User: The target is a metal-dependent hydrolase from Corynebacterium.

Target sequence: MFSLQTWNLWWGGTKVDDGHRKMVDVVNNHGADIICTQECFKDCARAVFAETGYRHAQQDFDCAVSTRFDVDLIDTPTAPFATAAWVQVPTEHQKTRRVLVWSVHLAPWDYGPYAALNGEDPAVINVQPEERQRQEQIAQILELTAQLAEPEEPVIIAGDFNSPGTLDWTQRSDLPDYQWLPTDAPLKAGFTDAFRAIYPDAAAVWGDTWSPIEPLDKEPRDRIDFVFIKNLDVYTALTRGALVVGEEGYAAPELGGTSPAFTPIGSTASLIPDQAGNEYPSDHNIVEVQLMFRD

Starting minibinder: MTREELREKHEELTFRIADILLDYAENSDEMDDDDREFVEEKLYPAVENGENTQDMAPIALFYAREYGVDLEGIDQDDVDAGEKRLRR

Modelled complex:
């Protein structure tokens, strides 16, 4: 059994006062065996993972795979939106098994949930340049995965998809019924959404990962950070982040302070980044999973 | 302003910032060699080709701040106004 996290760092922690120290504290106190990061901002993430004793694989400016285990960066034509690495996960009898791990950051522009909430037809949204770009990015990652890994080898695609899950919307009566193609694509390729596999009722457990940086009447809350797994089983899943005080009208049960699906990091804060009371340095929650090999 | 007009404005401002930053990268003795290579080989070509896959404006602004580059009358608030409309 091993743990994995995905975490968008929000411009390498440069948006938050003392962001480097706060990121170091989060990794030291709450870090997983493997951490996929986005918005690494070149050396900002590298410095954090060097200081916390992680090995760090980063292809370019934006996406990294950091781990306590042996890791080998794979050179792929996916910079800056994805980094691939082979991670050697320890097993019984002093052996290892390699896992293909992707850290991904799909195109952030234009954000489909804004258009969908204004009543635009999904067919129109899905052909916008940025929605097509996210679809093309994940399609390339899936194609490269089929070239890199044998069909039975374990694969993890983790990161910021900048698109919600289709199930997350179709199961909630307060949201329009939309199909989100960038997050459907891994499912169609035989991956499992690890968080949603543990919490299959999206109306009961939202699992939102973004964004508490503006009041709820200015910014929606969405689950746009995912851990997709293939040839692995998920044992547990949760999100970690700041508990945002004053979000009582927010319909996610885990934001009420206690939930098996959410664990707060640091003190209560009103909005991120509340510099005075907040030890959590990002506008994205961490998604954390405990994973098992199927054999 | 429409979503398309905001995108076009943001792309135009991003190109202007990237162009200034490229000129700095080509002429500065102060820029780290890895940062210069990224600006010349990755950032500017992506912006020039309309490949704004990773929100190149914040990346360009990060480098401009890091090296104290004069953006020649480009206000970060103008770039940020486009970004506040669009999701990161």
């Amino acid at each position: 059994m091993f743990s994995l996290q995905t975490w968008n760092l929000w411009w390498g922690g440069t948006k938050v006062d003392d962001g480097h120290r706060k990121m170091v504290d989060v990794v030291n106190n709450h870090g997983a065996d493997i951490i996929c990061t986005q918005e690494c901002f070149k050396d900002c993430a590298r410095a954090v993972f060097a200081e916390t004793g992680y090995r760090h694989a980063q292809q370019d400016f934006d996406c990294a795979v950091s781990t306590r285990f042996d890791v080998d960066l794979i050179d792929t034509p996916t910079a800056p939106f994805a980094t691939a690495a082979w991670v050697q996960v320890p097993t019984e009898h002093q052996k290892t098994r390699r896992v293909l791990v992707w850290s991904v950051h799909l195109a952030p522009w234009d954000y489909g949930p804004y258009a969908a909430l204004n009543g635009e037809d999904p067919a129109v949204i899905n052909v916008q340049p940025e929605e097509r770009q996210r679809q093309e990015q994940i399609a390339q990652i899936l194609e490269l995965t089929a070239q890199l890994a044998e069909p039975e080898e374990p694969v993890i695609i983790a990161g910021d998809f900048n698109s919600p899950g289709t199930l997350d919307w179709t199961q909630r009566s307060d949201l329009p019924d939309y199909q989100w193609l960038p997050t459907d694509a891994p499912l169609k390729a035989g991956f499992t959404d690890a968080f949603r596999a543990i919490y299959p009722d999206a109306a009961a457990v939202w699992g939102d990962t973004w964004s508490p940086i503006e009041p709820l009447d200015k910014e929606p809350r969405d689950r746009i950070d995912f851990v997709f797994i293939k040839n692995l089983d998920v044992y547990t899943a949760l999100t970690r982040g700041a508990l945002v005080v004053g979000e009582e009208g927010y319909a996610a049960p885990e934001l009420g302070g206690t939930s098996p699906a959410f664990t707060p990091i640091g003190s209560t804060a009103s909005l991120i980044p509340d510099q005075a009371g907040n030890e959590y340095p990002s506008d994205h929650n961490i998604v954390e999973v405990q994973l098992m090999f199927r054999d | 302003m429409t979503r398309e007009e905001l995108r076009e404005k943001h792309e135009e401002l991003t190109f202007r910032i990237a162009d200034i930053l490229l000129d700095y990268a080509e002429n500065s003795d102060e820029m780290d060699d890895d940062d210069r290579e990224f600006v010349e080989e990755k950032l500017y070509p992506a912006v020039e080709n309309g490949e704004n896959t990773q929100d190149m404006a914040p990346i360009a602004l990060f480098y401009a701040r890091e090296y104290g580059v004069d953006l020649e009358g480009i206000d970060q608030d103008d770039v940020d106004a486009g970004e506040k409309r669009l999701r990161r």

All structures and binding outcomes here are predicted, not measured.

What does the first round's swap, L86W, do?

Advisor: Binder Leu86, in helix 4, has no contacts to describe, since the starting design cannot be reliably placed on the target. The variant is a far better predicted binder and becomes the running best. Trp86 lies against target Trp11 and Trp109, so its broad ring probably anchors the binder on these aromatic loops.

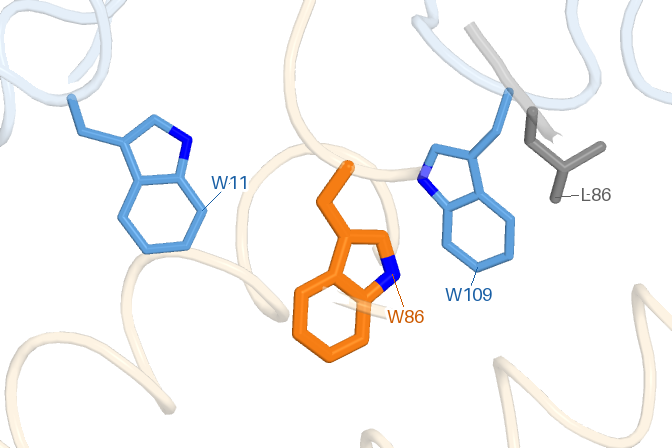
L86W, with the old binder laid onto the new pose, shows the old side chain in gray, the new in orange, and target Trp11 and Trp109 in blue. Only one of the repeated predictions is pictured each time, with dashes for its possible hydrogen bonds; the description keeps to bonds found in a majority of the models.

User: What about P58K, in helix 3?

Advisor: Binder Pro58 rests on target Trp11. The swap gives a poorer predicted binder and is dropped. Lysine keeps that contact and forms a salt bridge with target Glu39, but other contacts shift. The loss of binder Trp86's packing with target Trp109 may be part of the cost.

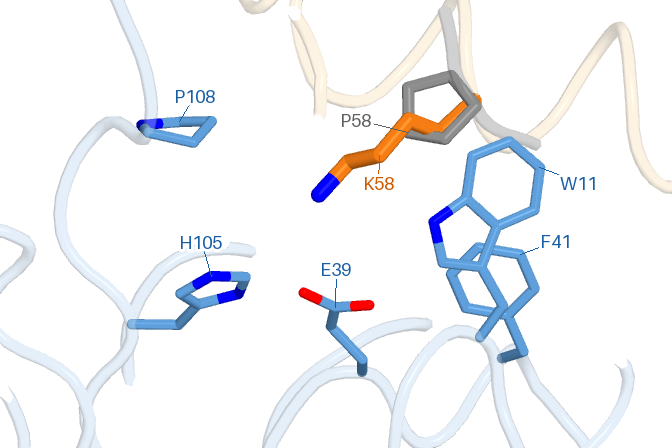
P58K is shown with target Trp11, Glu39 and Phe41.

User: And E83R, in helix 4?

Advisor: Binder Glu83 touches target Trp11 and pairs with target Lys15. This variant is a far poorer predicted binder, so glutamate stays. No dependable pose remains to inspect, but reversing the charge plausibly turns attraction to that lysine into repulsion.

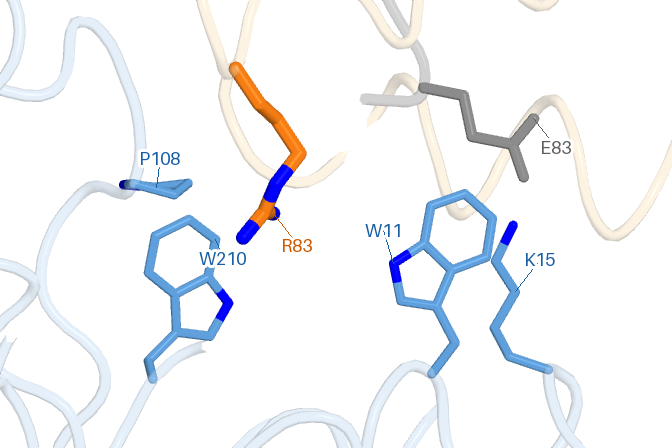
E83R is laid onto the earlier design's pose, beside target Trp11 and Lys15.

User: How does R87S fare?

Advisor: Binder Arg87, in the terminal loop, contacts target Trp10 and Ile213 and forms salt bridges with target Glu214 and Asp283. Serine makes a better predicted binder and joins Trp86 in the running best. It hydrogen-bonds to target Trp10 and Trp11, while binder Arg7 gains a hydrogen bond to target Gln128. A small polar group may fit here more easily than a long charged one.

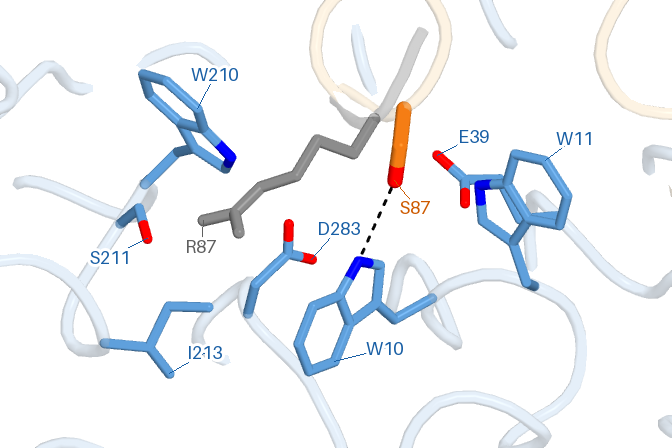
R87S appears among target Trp10, Trp11, Ile213 and Asp283.

User: What happens with T53I?

Advisor: Binder Thr53, in helix 3, has no consistent target partner. Predicted binding is about the same, and threonine stays. Isoleucine only grazes target Trp109, probably burying too little surface to help.

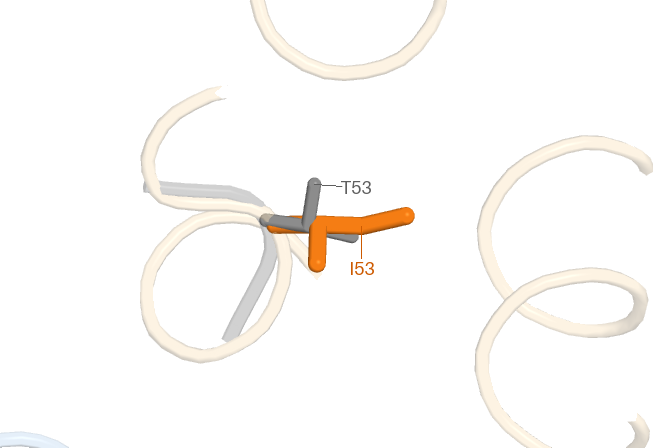
T53I is shown with no target residue near enough to draw.

User: What if P58K is made with Ser87 in place?

Advisor: Binder Pro58 still sits against target Trp11. This time the variant is a comparable predicted binder, and it is not kept. Lysine now pairs with target Asp62, but binder Asp55 comes near that same negative charge, and binder Trp86 again leaves target Trp109. In neither round does the added salt bridge seem to outweigh the disturbance.

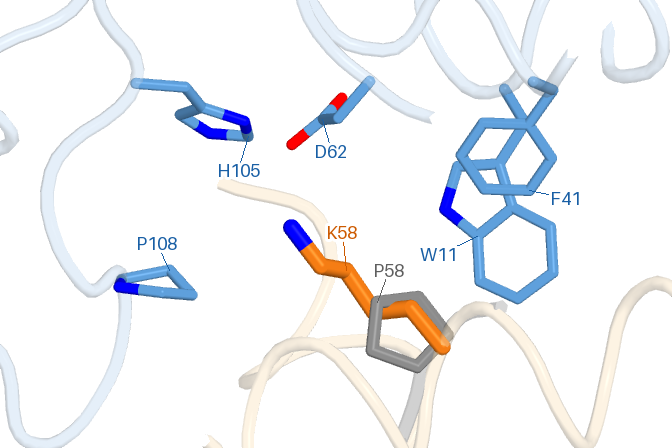
P58K is shown with target Trp11, Phe41 and Asp62.

User: What about R85K, in helix 4?

Advisor: Binder Arg85 leans on target Trp109 and forms a salt bridge with target Asp110. Predicted binding hardly changes, so the running best stands. Lysine keeps the packing without the bridge, suggesting that this charge pair contributes little.

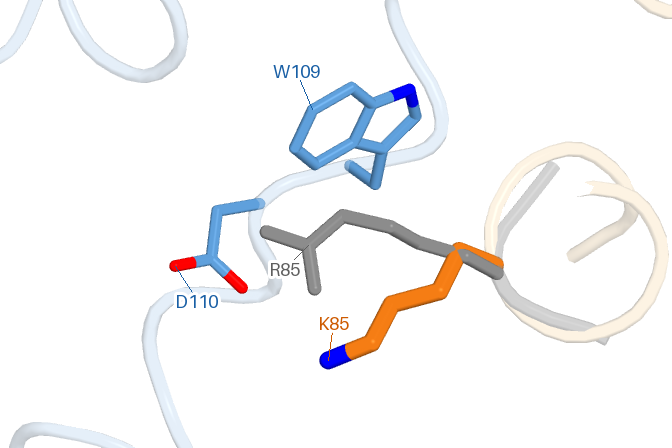
R85K is drawn beside target Trp109 and Asp110.

User: And E83L?

Advisor: Binder Glu83 lies against target Trp11 and Lys15, pairing with the lysine's charge. Leucine yields a far poorer predicted binder and is discarded. It retains only the tryptophan contact, and binder Arg7, Phe62 and Tyr63 lose contacts too. Since both neutral and positive replacements fare badly, the negative charge is probably what matters.

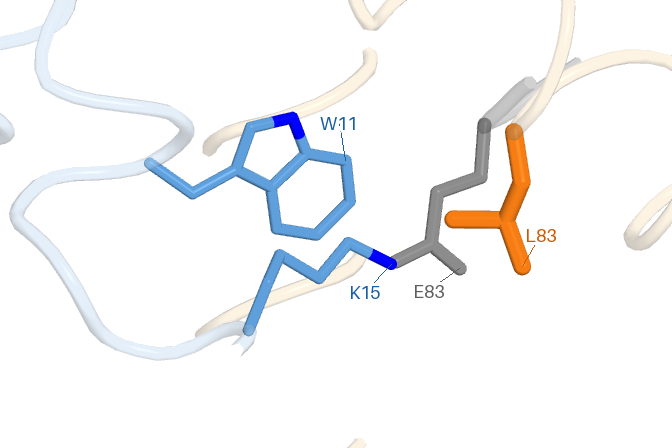
E83L is drawn beside target Trp11 and Lys15.

User: What does D55H do?

Advisor: Binder Asp55, in helix 3, touches target Pro80. The result is a far better predicted binder, and His55 enters the running best. Its ring nestles against target Pro80, Phe81 and Ala107 and hydrogen-bonds to the backbone of target His105. Nearby, binder Gln54 gains contact with target Pro108, and binder Met56 with target Phe61. Histidine likely fills this largely nonpolar spot more fully, while removing a negative charge near target Asp62.

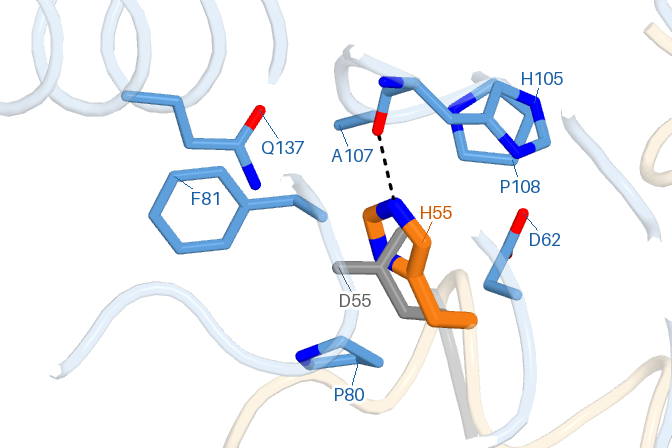
D55H appears among target Asp62, Pro80, Phe81, His105 and Ala107.

User: How about R3K, in helix 1?

Advisor: Binder Arg3 forms salt bridges with target Asp110 and Glu120 and touches target Gln128. The variant is a similar predicted binder, and arginine stays. Lysine holds only the bridge to target Glu120, so the other contacts appear dispensable.

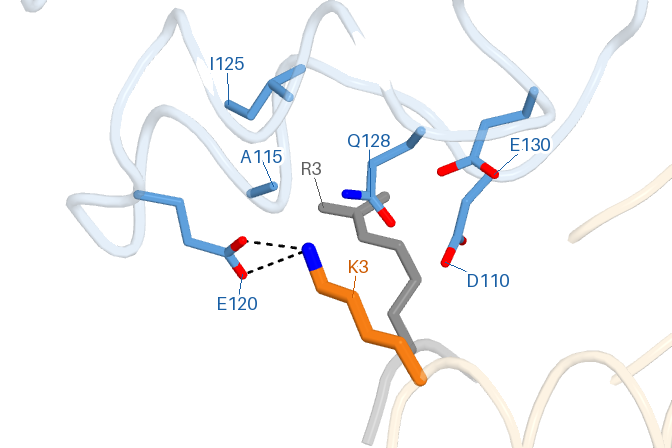
R3K is shown with target Asp110, Glu120 and Gln128.

User: What comes of R85Y?

Advisor: In the running best, binder Arg85 now just brushes target Pro108, Trp109 and Asp110. Predicted binding stays roughly level, and the swap is not carried forward. Tyrosine lies against target Trp109 and Asp110, hydrogen-bonding to the latter. Losses elsewhere, including binder His55's contact with target Ala107, may cancel the gain.

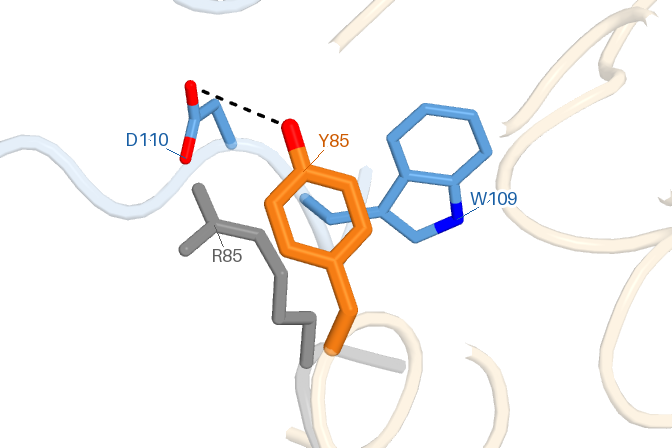
R85Y is drawn beside target Trp109 and Asp110.

User: And H10F, in helix 1?

Advisor: Binder His10 rests against target Trp109. Phenylalanine makes a poorer predicted binder, so histidine remains. The new ring finds no lasting contact, and binder Asp35 and Tyr63 lose their packing with target Lys42. Histidine's smaller, polar ring may suit the position better.

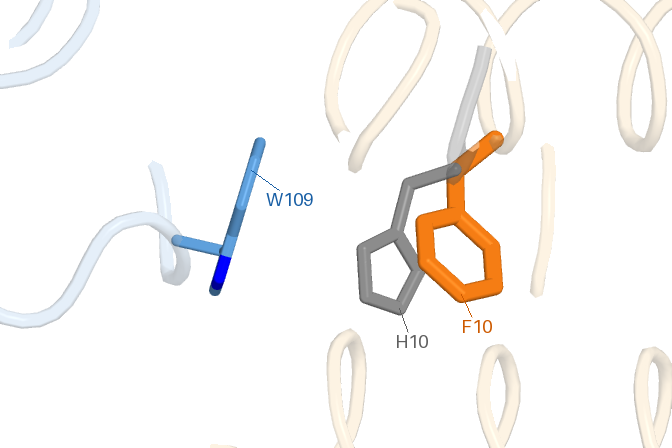
H10F is shown with target Trp109.

User: How does L61W turn out?

Advisor: Binder Leu61, in helix 3, contacts target Trp11. The variant is a poorer predicted binder and is set aside. Tryptophan touches the same residue, but binder Phe62 no longer does, and binder Glu66 loses its salt bridge with target Lys42. The extra bulk probably crowds the neighbouring side chains.

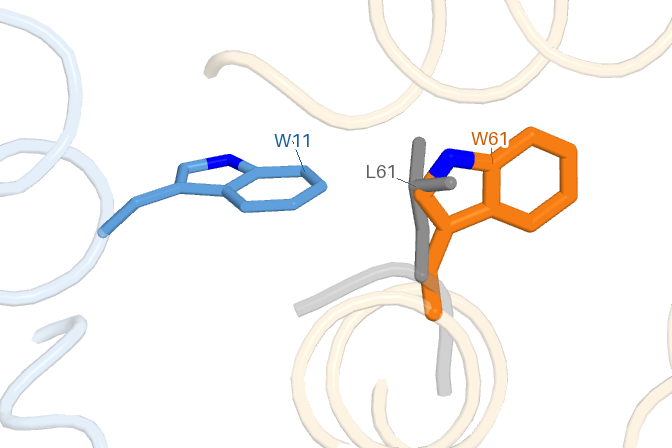
L61W is shown with target Trp11.

User: What about K42R, in helix 2?

Advisor: The binder's own Lys42 only skims target Asp60. Predicted binding is essentially unchanged, and lysine stays. Arginine forms a salt bridge with that aspartate, but binder Arg3 loses one with target Asp110, perhaps an even trade.

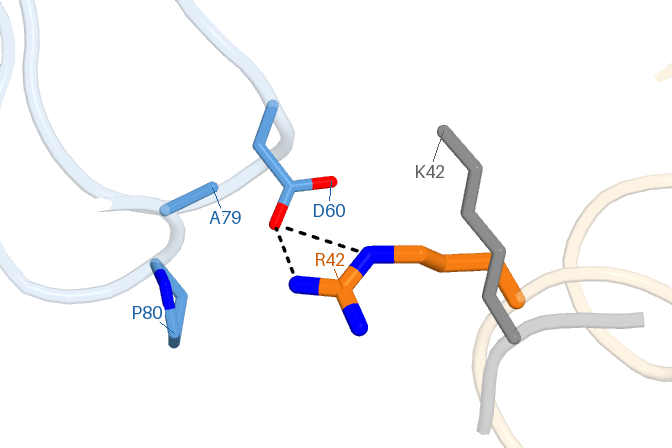
K42R appears with target Asp60, Ala79 and Pro80.

User: Which design ranks highest, and what does this target want?

Advisor: The design carrying L86W, R87S and D55H ranks highest. It is a far better predicted binder than the start, with a confidently modelled interface.

Its sequence: MTREELREKHEELTFRIADILLDYAENSDEMDDDDREFVEEKLYPAVENGENTQHMAPIALFYAREYGVDLEGIDQDDVDAGEKRWSR

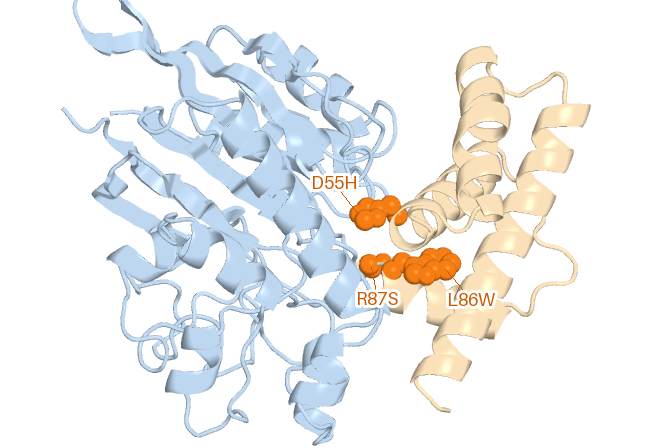
The whole final complex shows the target in pale blue, the binder in pale orange, and side chains that differ from the start as orange spheres.

The predictions favor a large aromatic at binder position 86 against target Trp11, a negative charge at 83 facing target Lys15, a small hydrogen-bonding residue at 87, and histidine at 55 beside target Pro80 and Phe81. They also favor keeping binder His10 on target Trp109, and binder Pro58 and Leu61 on target Trp11.

Binder positions 3, 42, 53 and 85 tolerate the swaps tried without benefiting. The predictions argue against removing the charge at 83, placing phenylalanine at 10 or tryptophan at 61, and adding salt bridges at the expense of existing packing.